Editing a Minibinder Against Bacterial Acyl Carrier Protein

The surface this binder covers on bacterial acyl carrier protein centres on one helix, where exposed hydrophobic side chains lie between acidic patches. The binder, 80 residues long, meets it mainly with its second and third helices.

Target sequence: MADIETRVKEIIAEQLKVDDVANVTNEASFIDDLGADSLDTVQLIMELESEFDIEIPDEESTKIKTVQDAIDFIKANAK

Starting binder: SEIERYMRPIRELYRKLLRGEPGEEENAYAFLGYARRVLRLVEASGEPGAAQRKRDLVQMFVDMLKEAKRARMAREAAAQ

Backbone model:
């Protein structure tokens, strides 16, 4: 399996249509830096949950605002 | 059926998102909550093919959200 960070960034770049995955930095905010809206965010959550076979509780979903937040949650809950 | 009980609000929320009704963020997260409920029920069924049905449903839900975003973008373009 590719490492979690790499796979998360690939999914984010694909779903938010970021041309260069290098722009999906760990500190990047989905809304402020990557241009996500609420539809993009929910879609992204579903894609990440499906890819890593996890469930992100509603209260955690609202706290995941940056790429690092997503990586941290997935590392703590995957497998 | 129990799955159909949660599919009804999913379809209603999808229509609201397609039409651009106020409360998009609230409606999008509600959509996610109901979608998770359906996926849990399919997984819990234990039937052969449940994993594939779950993946197919995820794709269907994602496609619904993509259509809602396309509809919003079309409305914004028309307003220019």
């Amino acid at each position: 399996m590719a490492d979690i960070e790499t796979r998360v960034k690939e999914i984010i770049a694909e779903q938010l249509k970021v041309d260069d995955v290098a722009n999906v930095t760990n500190e990047a905010s989905f809304i402020d830096d990557l241009g996500a809206d609420s539809l993009d965010t929910v879609q992204l959550i579903m894609e990440l949950e499906s890819e890593f076979d996890i469930e992100i509780p509603d209260e955690e979903s609202t706290k995941i605002k940056t790429v690092q937040d997503a990586i941290d949650f997935i590392k703590a809950n995957a497998k | 059926s129990e799955i159909e009980r949660y599919m009804r609000p999913i379809r209603e929320l999808y229509r609201k998102l397609l039409r651009g009704e106020p409360g998009e963020e609230e409606n999008a997260y509600a959509f996610l909550g109901y979608a998770r409920r359906v996926l849990r029920l399919v997984e819990a069924s234990g039937e052969p093919g449940a994993a594939q049905r779950k993946r197919d449903l995820v794709q269907m839900f994602v496609d619904m959200l993509k259509e809602a975003k396309r509809a919003r973008m079309a409305r914004e373009a028309a307003a220019q």

All structures and effects described here come from computation, and none is measured. Each trial is compared with the reference, the best design so far, which is initially the starting binder. Edits always refer to binder positions.

Trial 1 is E24L/K69F. Binder Glu24 hydrogen-bonds to target Ser38 and touches Leu39, close to the similarly charged Asp37, while Lys69 forms salt bridges with target Asp37 and Asp40. Predicted binding is greatly reduced, and the variant cannot be placed reliably. Phenylalanine cannot pair with the aspartates, a plausible cost, though the loss of Glu24 may also matter.

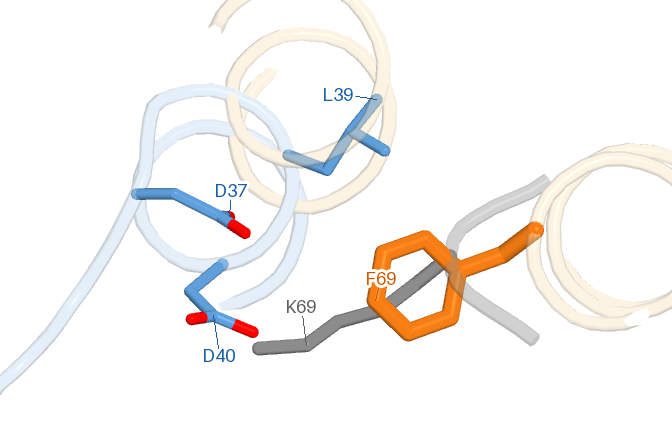
K69F overlaid on the reference pose by target Asp37, Leu39 and Asp40, with the old side chain gray, the new one orange and target residues blue. Throughout, dashed lines are the polar contacts of just the one model drawn; some don't hold up in repeat predictions, and the text doesn't count them.

Trial 2 is G33P/R72K. Gly33 has no consistent target contact, and Arg72 lies against target Asp37 in a salt bridge. Predicted binding improves, and this variant becomes the reference. Pro33 rests against target Asp58, and Lys72 keeps the bridge. Binder Phe31 and Ala68 now reach target Met46 and Leu39 respectively, while Glu24 loses its hydrogen bond. The closer hydrophobic fit may explain the gain, but neither edit can be credited alone.

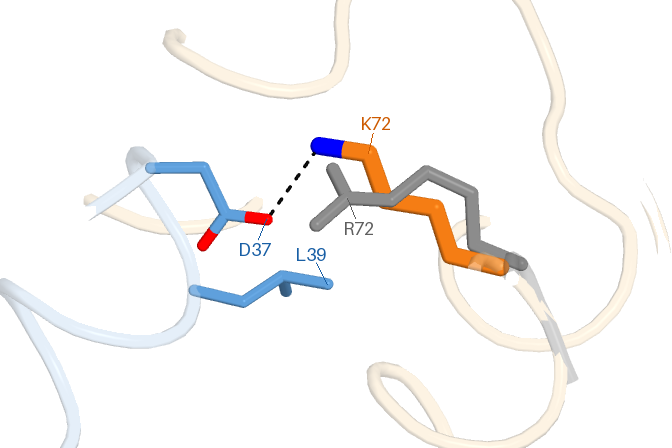
R72K beside target Asp37 and Leu39.

Trial 3 is E12A/R36K. Glu12 lies outside the interface. Arg36 bridges to target Glu49 and Asp58 and hydrogen-bonds to Ser61 and the backbone of Ile56. Predicted binding is improved, so both edits pass into the reference. Lys36 keeps the salt bridges and the backbone bond, gives up Ser61 and touches Glu55, while Ala12 makes no contact. Lysine appears to suit this acidic patch, although removing Glu12 could also help by making the binder less negative.

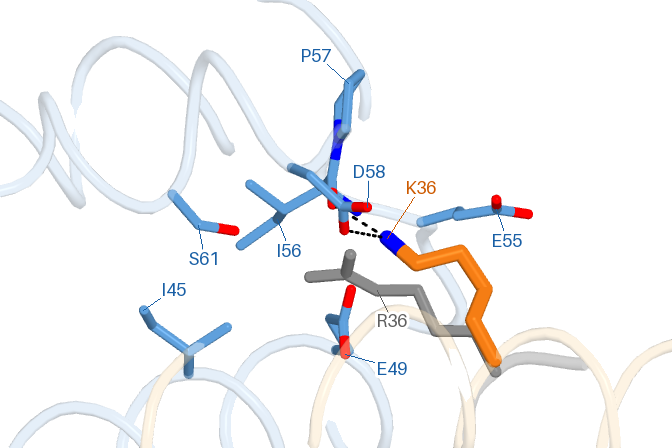
R36K among target Ile45, Glu49, Glu55, Ile56, Pro57, Asp58 and Ser61.

Trial 4 is R11M/K36H. Arg11 does not engage the target, whereas Lys36 holds the acidic patch just described. Predicted binding is reduced, and the reference stands. His36 hydrogen-bonds to target Glu49 and Asp58 and lies against Glu49 and Glu55, without the salt bridges or the backbone bond. Met11 stays clear of the target. The contacts do not establish which edit is responsible.

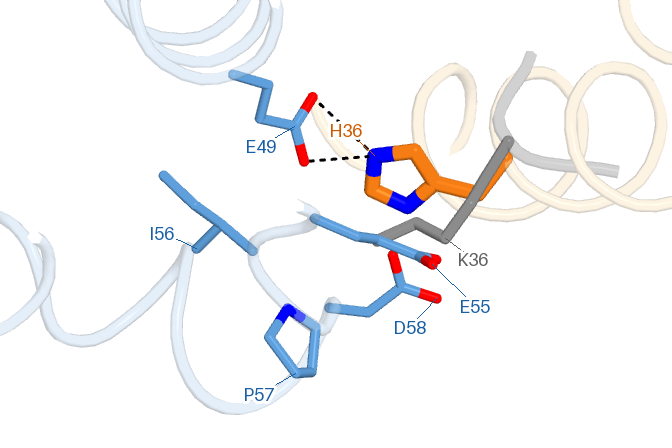
K36H near target Glu49, Glu55, Ile56, Pro57 and Asp58.

Trial 5 is L65D/A68L. Leu65 sits against target Val42 and Gln43, and Ala68 against Leu39. The pair sharply reduces predicted binding and leaves no dependable model of the complex. Aspartate probably pays heavily for burying its charge on a hydrophobic surface, and leucine may be too large for the space alanine fills.

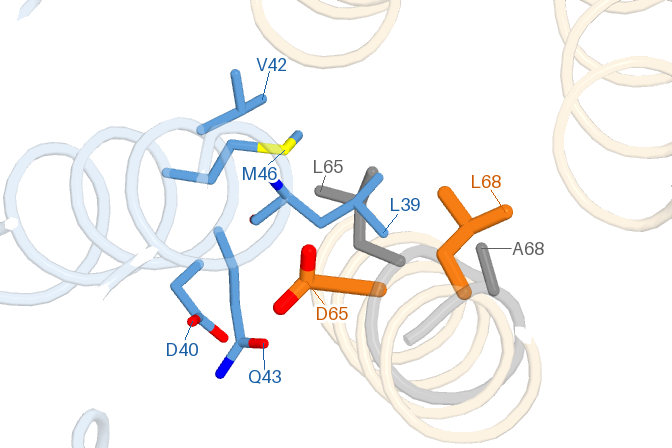
L65D/A68L overlaid on the reference pose by target Leu39, Asp40, Val42, Gln43 and Met46.

Trial 6 is E24Q/L65I. Glu24 touches target Leu39 near Asp37, and Leu65 covers Val42 and Gln43. Predicted binding falls steeply. Gln24 only grazes Ser38, while Ile65 keeps the leucine's partners and adds Leu39 and Met46. The added contacts do not explain the loss. Isoleucine's branching near the backbone may suit the helix less well, or Glu24 may contribute more than its position beside an aspartate suggests.

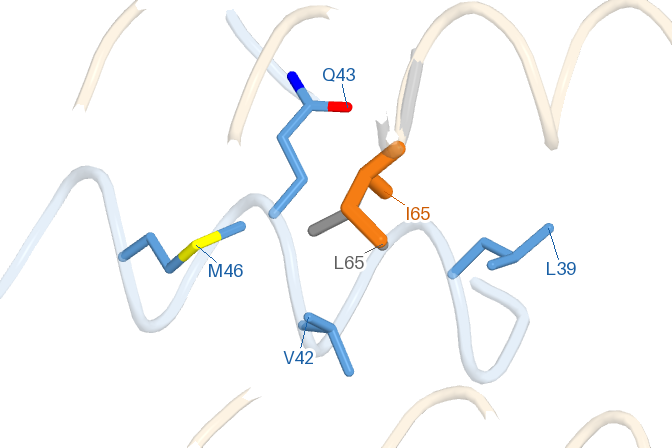
L65I facing target Leu39, Val42, Gln43 and Met46.

Trial 7 is A28L/K69E. Ala28 lies against target Ser38, and Lys69 pairs with Asp37 and Asp40. There is a large reduction in predicted binding, with the binder's position left uncertain. Glutamate would turn attraction to the aspartates into repulsion, and leucine may crowd the close approach to Ser38.

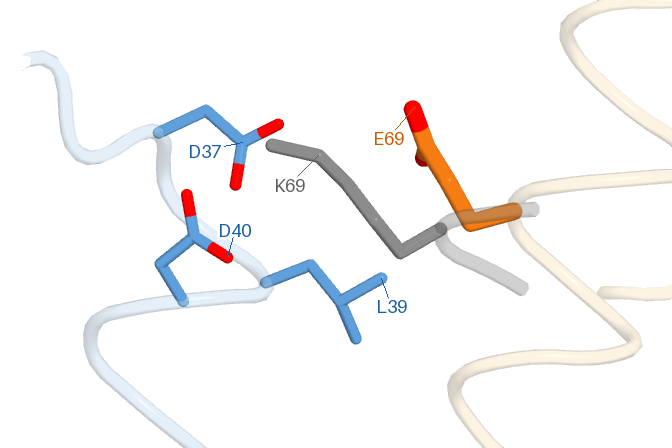
K69E beside target Asp37, Leu39 and Asp40.

Trial 8 is E24A/L32A. Glu24 contacts target Leu39, and Leu32 spans Val42, Ile45 and Met46. Predicted binding is much reduced. Ala24 no longer holds any contact, Ala32 merely brushes Val42, and binder Glu25 and Ala28 slip off Ser38. Shortening Leu32 probably leaves a gap in the hydrophobic centre of the interface, though its effect cannot be separated from that of E24A.

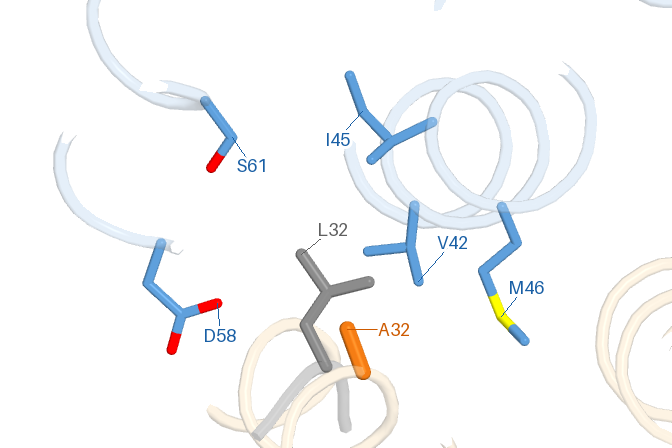
L32A near target Val42, Ile45, Met46, Asp58 and Ser61.

Trial 9 is F31P/L65H. Phe31 lightly touches target Val42 and Met46, and Leu65 rests on Val42 and Gln43. Here predicted binding drops markedly, and no reliable arrangement emerges. Proline lacks the backbone hydrogen that a helix uses for bonding and may distort the binder's second helix. Histidine is also a polar substitute for a leucine on hydrophobic ground.

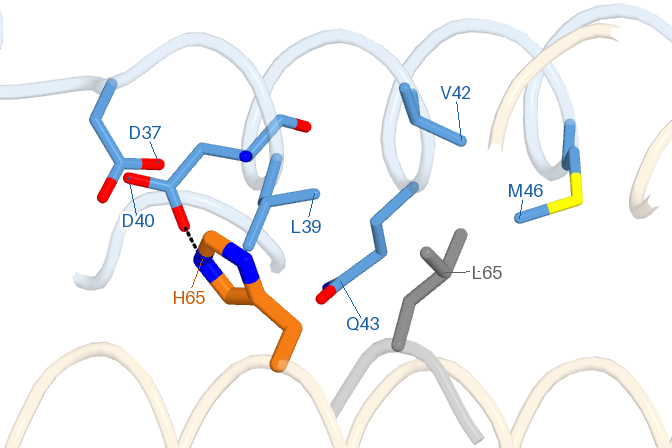
L65H among target Asp37, Leu39, Asp40, Val42, Gln43 and Met46.

Trial 10 is E24Q/K69E. Glu24 sits by target Asp37 and Leu39, and Lys69 bridges to Asp37 and Asp40. Predicted binding is strongly reduced, without a trustworthy placement. Both edits have appeared in other unfavorable pairs, so either could be at fault. Charge reversal at position 69 offers the more direct chemical explanation.

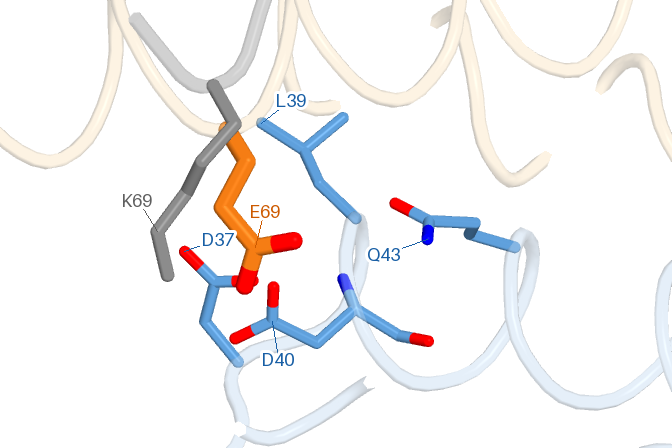
K69E overlaid on the reference pose by target Asp37, Leu39, Asp40 and Gln43.

Trial 11 is A28M/F61Q. Ala28 meets target Ser38, and the ring of Phe61 lies against Met46. The result is a large loss of predicted binding and an uncertain complex. Methionine, like leucine before it, may be too bulky at position 28, while glutamine gives up the favorable contact between an aromatic ring and a methionine side chain.

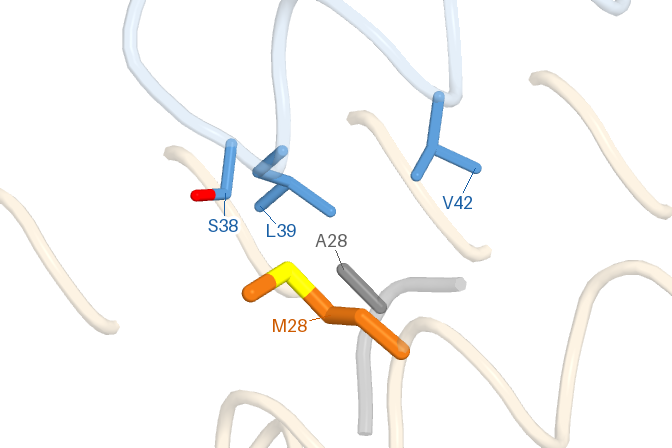
A28M beside target Ser38, Leu39 and Val42.

Trial 12 is E24I/K54V. Glu24 borders target Leu39 and Asp37, and Lys54 has only marginal contact with Asp53. Predicted binding is reduced severely, and the binder finds no well-defined position. Both replacements branch near the backbone and favor helices less than the original residues. Removing the negative charge near Asp37 has again brought no visible benefit.

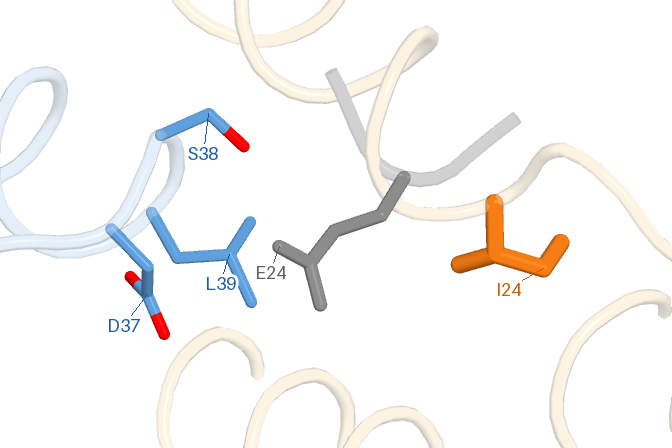
E24I near target Asp37, Ser38 and Leu39.

Trial 13 is K36D/K72N. Lys36 forms salt bridges with target Glu49 and Asp58, and Lys72 with Asp37. Together the edits greatly reduce predicted binding, leaving the geometry unresolved. Aspartate would be repelled by the acidic patch around position 36, and neutral asparagine cannot maintain the salt bridge at the other end of the interface.

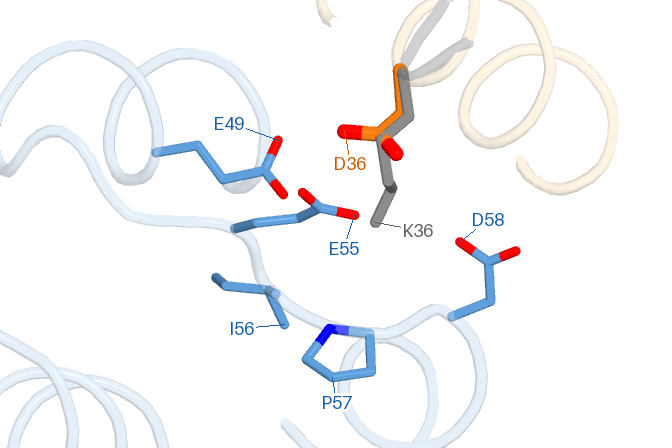
K36D overlaid on the reference pose by target Glu49, Glu55, Ile56, Pro57 and Asp58.

Trial 14 is E25Q/F61L. Glu25 touches target Ser38, and Phe61 touches Met46. Predicted binding declines sharply, and no convincing complex is obtained. Although both edits look conservative, leucine lacks the broad ring that covers Met46, and glutamine removes a charge near the start of the binder's second helix, where acidic residues are often stabilizing.

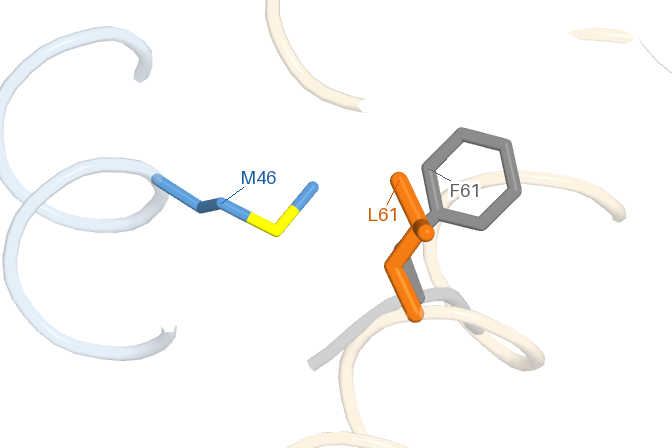
F61L overlaid on the reference pose by target Met46.

Trial 15 is A35W/K36R. Ala35 just reaches target Met46, and Lys36 pairs with Glu49 and Asp58. Predicted binding is reduced. Trp35 lies against Met46 and Glu49 and hydrogen-bonds to the latter, while Arg36 keeps the salt bridges and recovers the bond to Ser61. This richer set of contacts does not account for the result, and a more crowded interface need not be a better one.

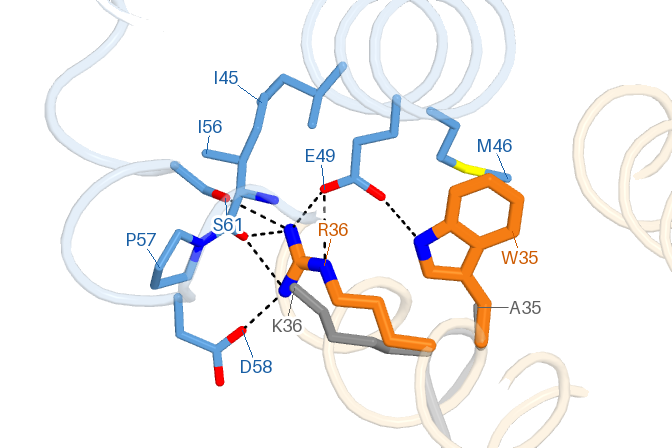
A35W/K36R among target Ile45, Met46, Glu49, Ile56, Pro57, Asp58 and Ser61.

Trial 16 is E25L/K66Y. Glu25 rests against target Ser38, and Lys66 against Gln43. A large reduction in predicted binding follows. Leu25 still meets Ser38, whereas Tyr66 only skims Gln43. These small contact changes leave the size of the loss unexplained.

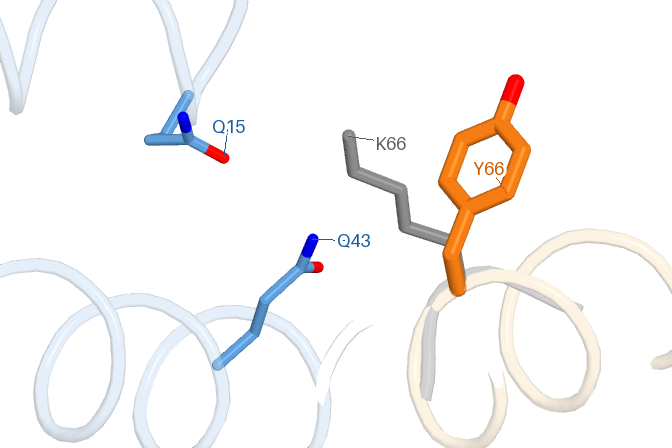
K66Y near target Gln15 and Gln43.

Trial 17 is P33K/K66Y. Pro33 contacts target Asp58, and Lys66 contacts Gln43. Predicted binding is essentially unchanged, so the reference is retained. Lys33 touches Asp58 without forming a salt bridge, and Tyr66 again has little contact with Gln43. Since tyrosine is tolerated here, E25L is the likelier cause of the preceding loss, unless Lys33 is compensating.

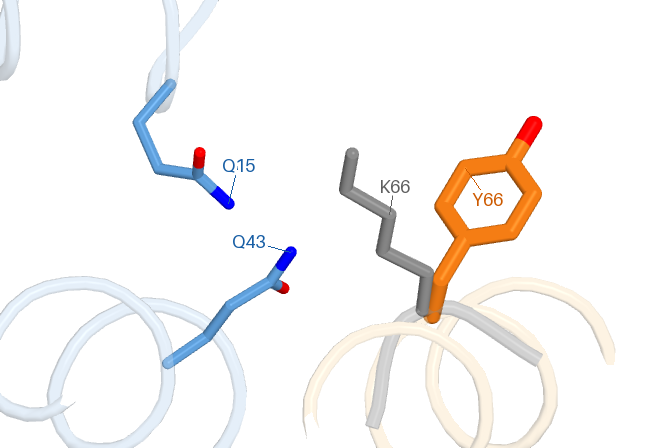
K66Y beside target Gln15 and Gln43.

Trial 18 is K36H/M60E. Lys36 bridges to target Glu49 and Asp58 and bonds to the Ile56 backbone, while Met60 has no regular target contact. Predicted binding is improved, and the variant becomes the reference. His36 hydrogen-bonds to Glu49 and lies against Glu49 and Glu55, and binder Lys69 regains close contact with Asp40. Glu60 does not touch the target. Because K36H also appears in the unfavorable trial 4, the difference points to the partner edits, R11M and M60E, perhaps acting through the binder's own fold.

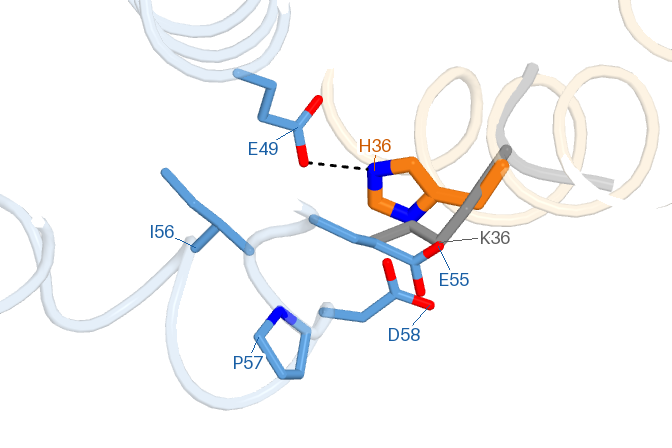
K36H near target Glu49, Glu55, Ile56, Pro57 and Asp58.

The best design overall is that of trial 18, which differs from the start by E12A/G33P/R36H/M60E/R72K. Its predicted binding is greatly improved over the starting binder, and its interface is modelled with confidence.

Final binder: SEIERYMRPIRALYRKLLRGEPGEEENAYAFLPYAHRVLRLVEASGEPGAAQRKRDLVQEFVDMLKEAKRAKMAREAAAQ

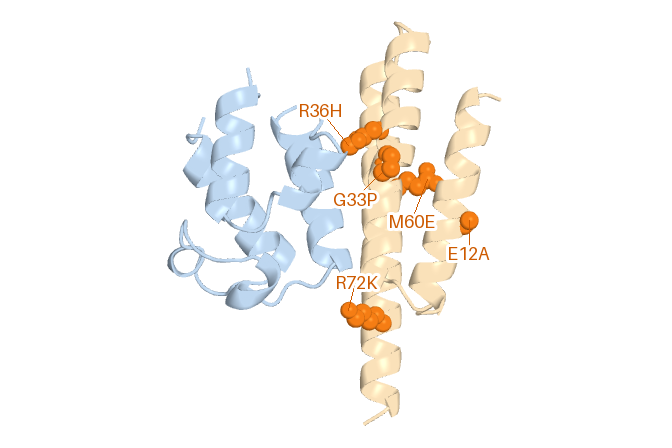
The final complex, with the target pale blue, the binder pale orange and side chains that differ from the start as orange spheres.

The predictions favor a well-fitted hydrophobic centre with polar and positive groups at its edges, although paired edits make each assignment an inference. Binder Leu32, Phe61 and Leu65, supported by Phe31, cover target Val42, Ile45 and Met46, and variants that shrink, reshape or add polarity to them fare poorly. Small side chains appear to suit positions 28 and 68, against target Ser38 and Leu39. Binder Glu24 and Glu25 are best retained, even with Asp37 nearby.

At one edge, target Asp37 and Asp40 call for positive charge, supplied by binder Lys69 and Lys72. At the other, binder Arg40 pairs with target Glu55, and position 36 accepts a hydrogen-bond donor for Glu49, whether arginine, lysine or histidine. The predictions argue against acidic residues at 36, 65 or 69, proline at 31, and bulk added merely to gain contacts.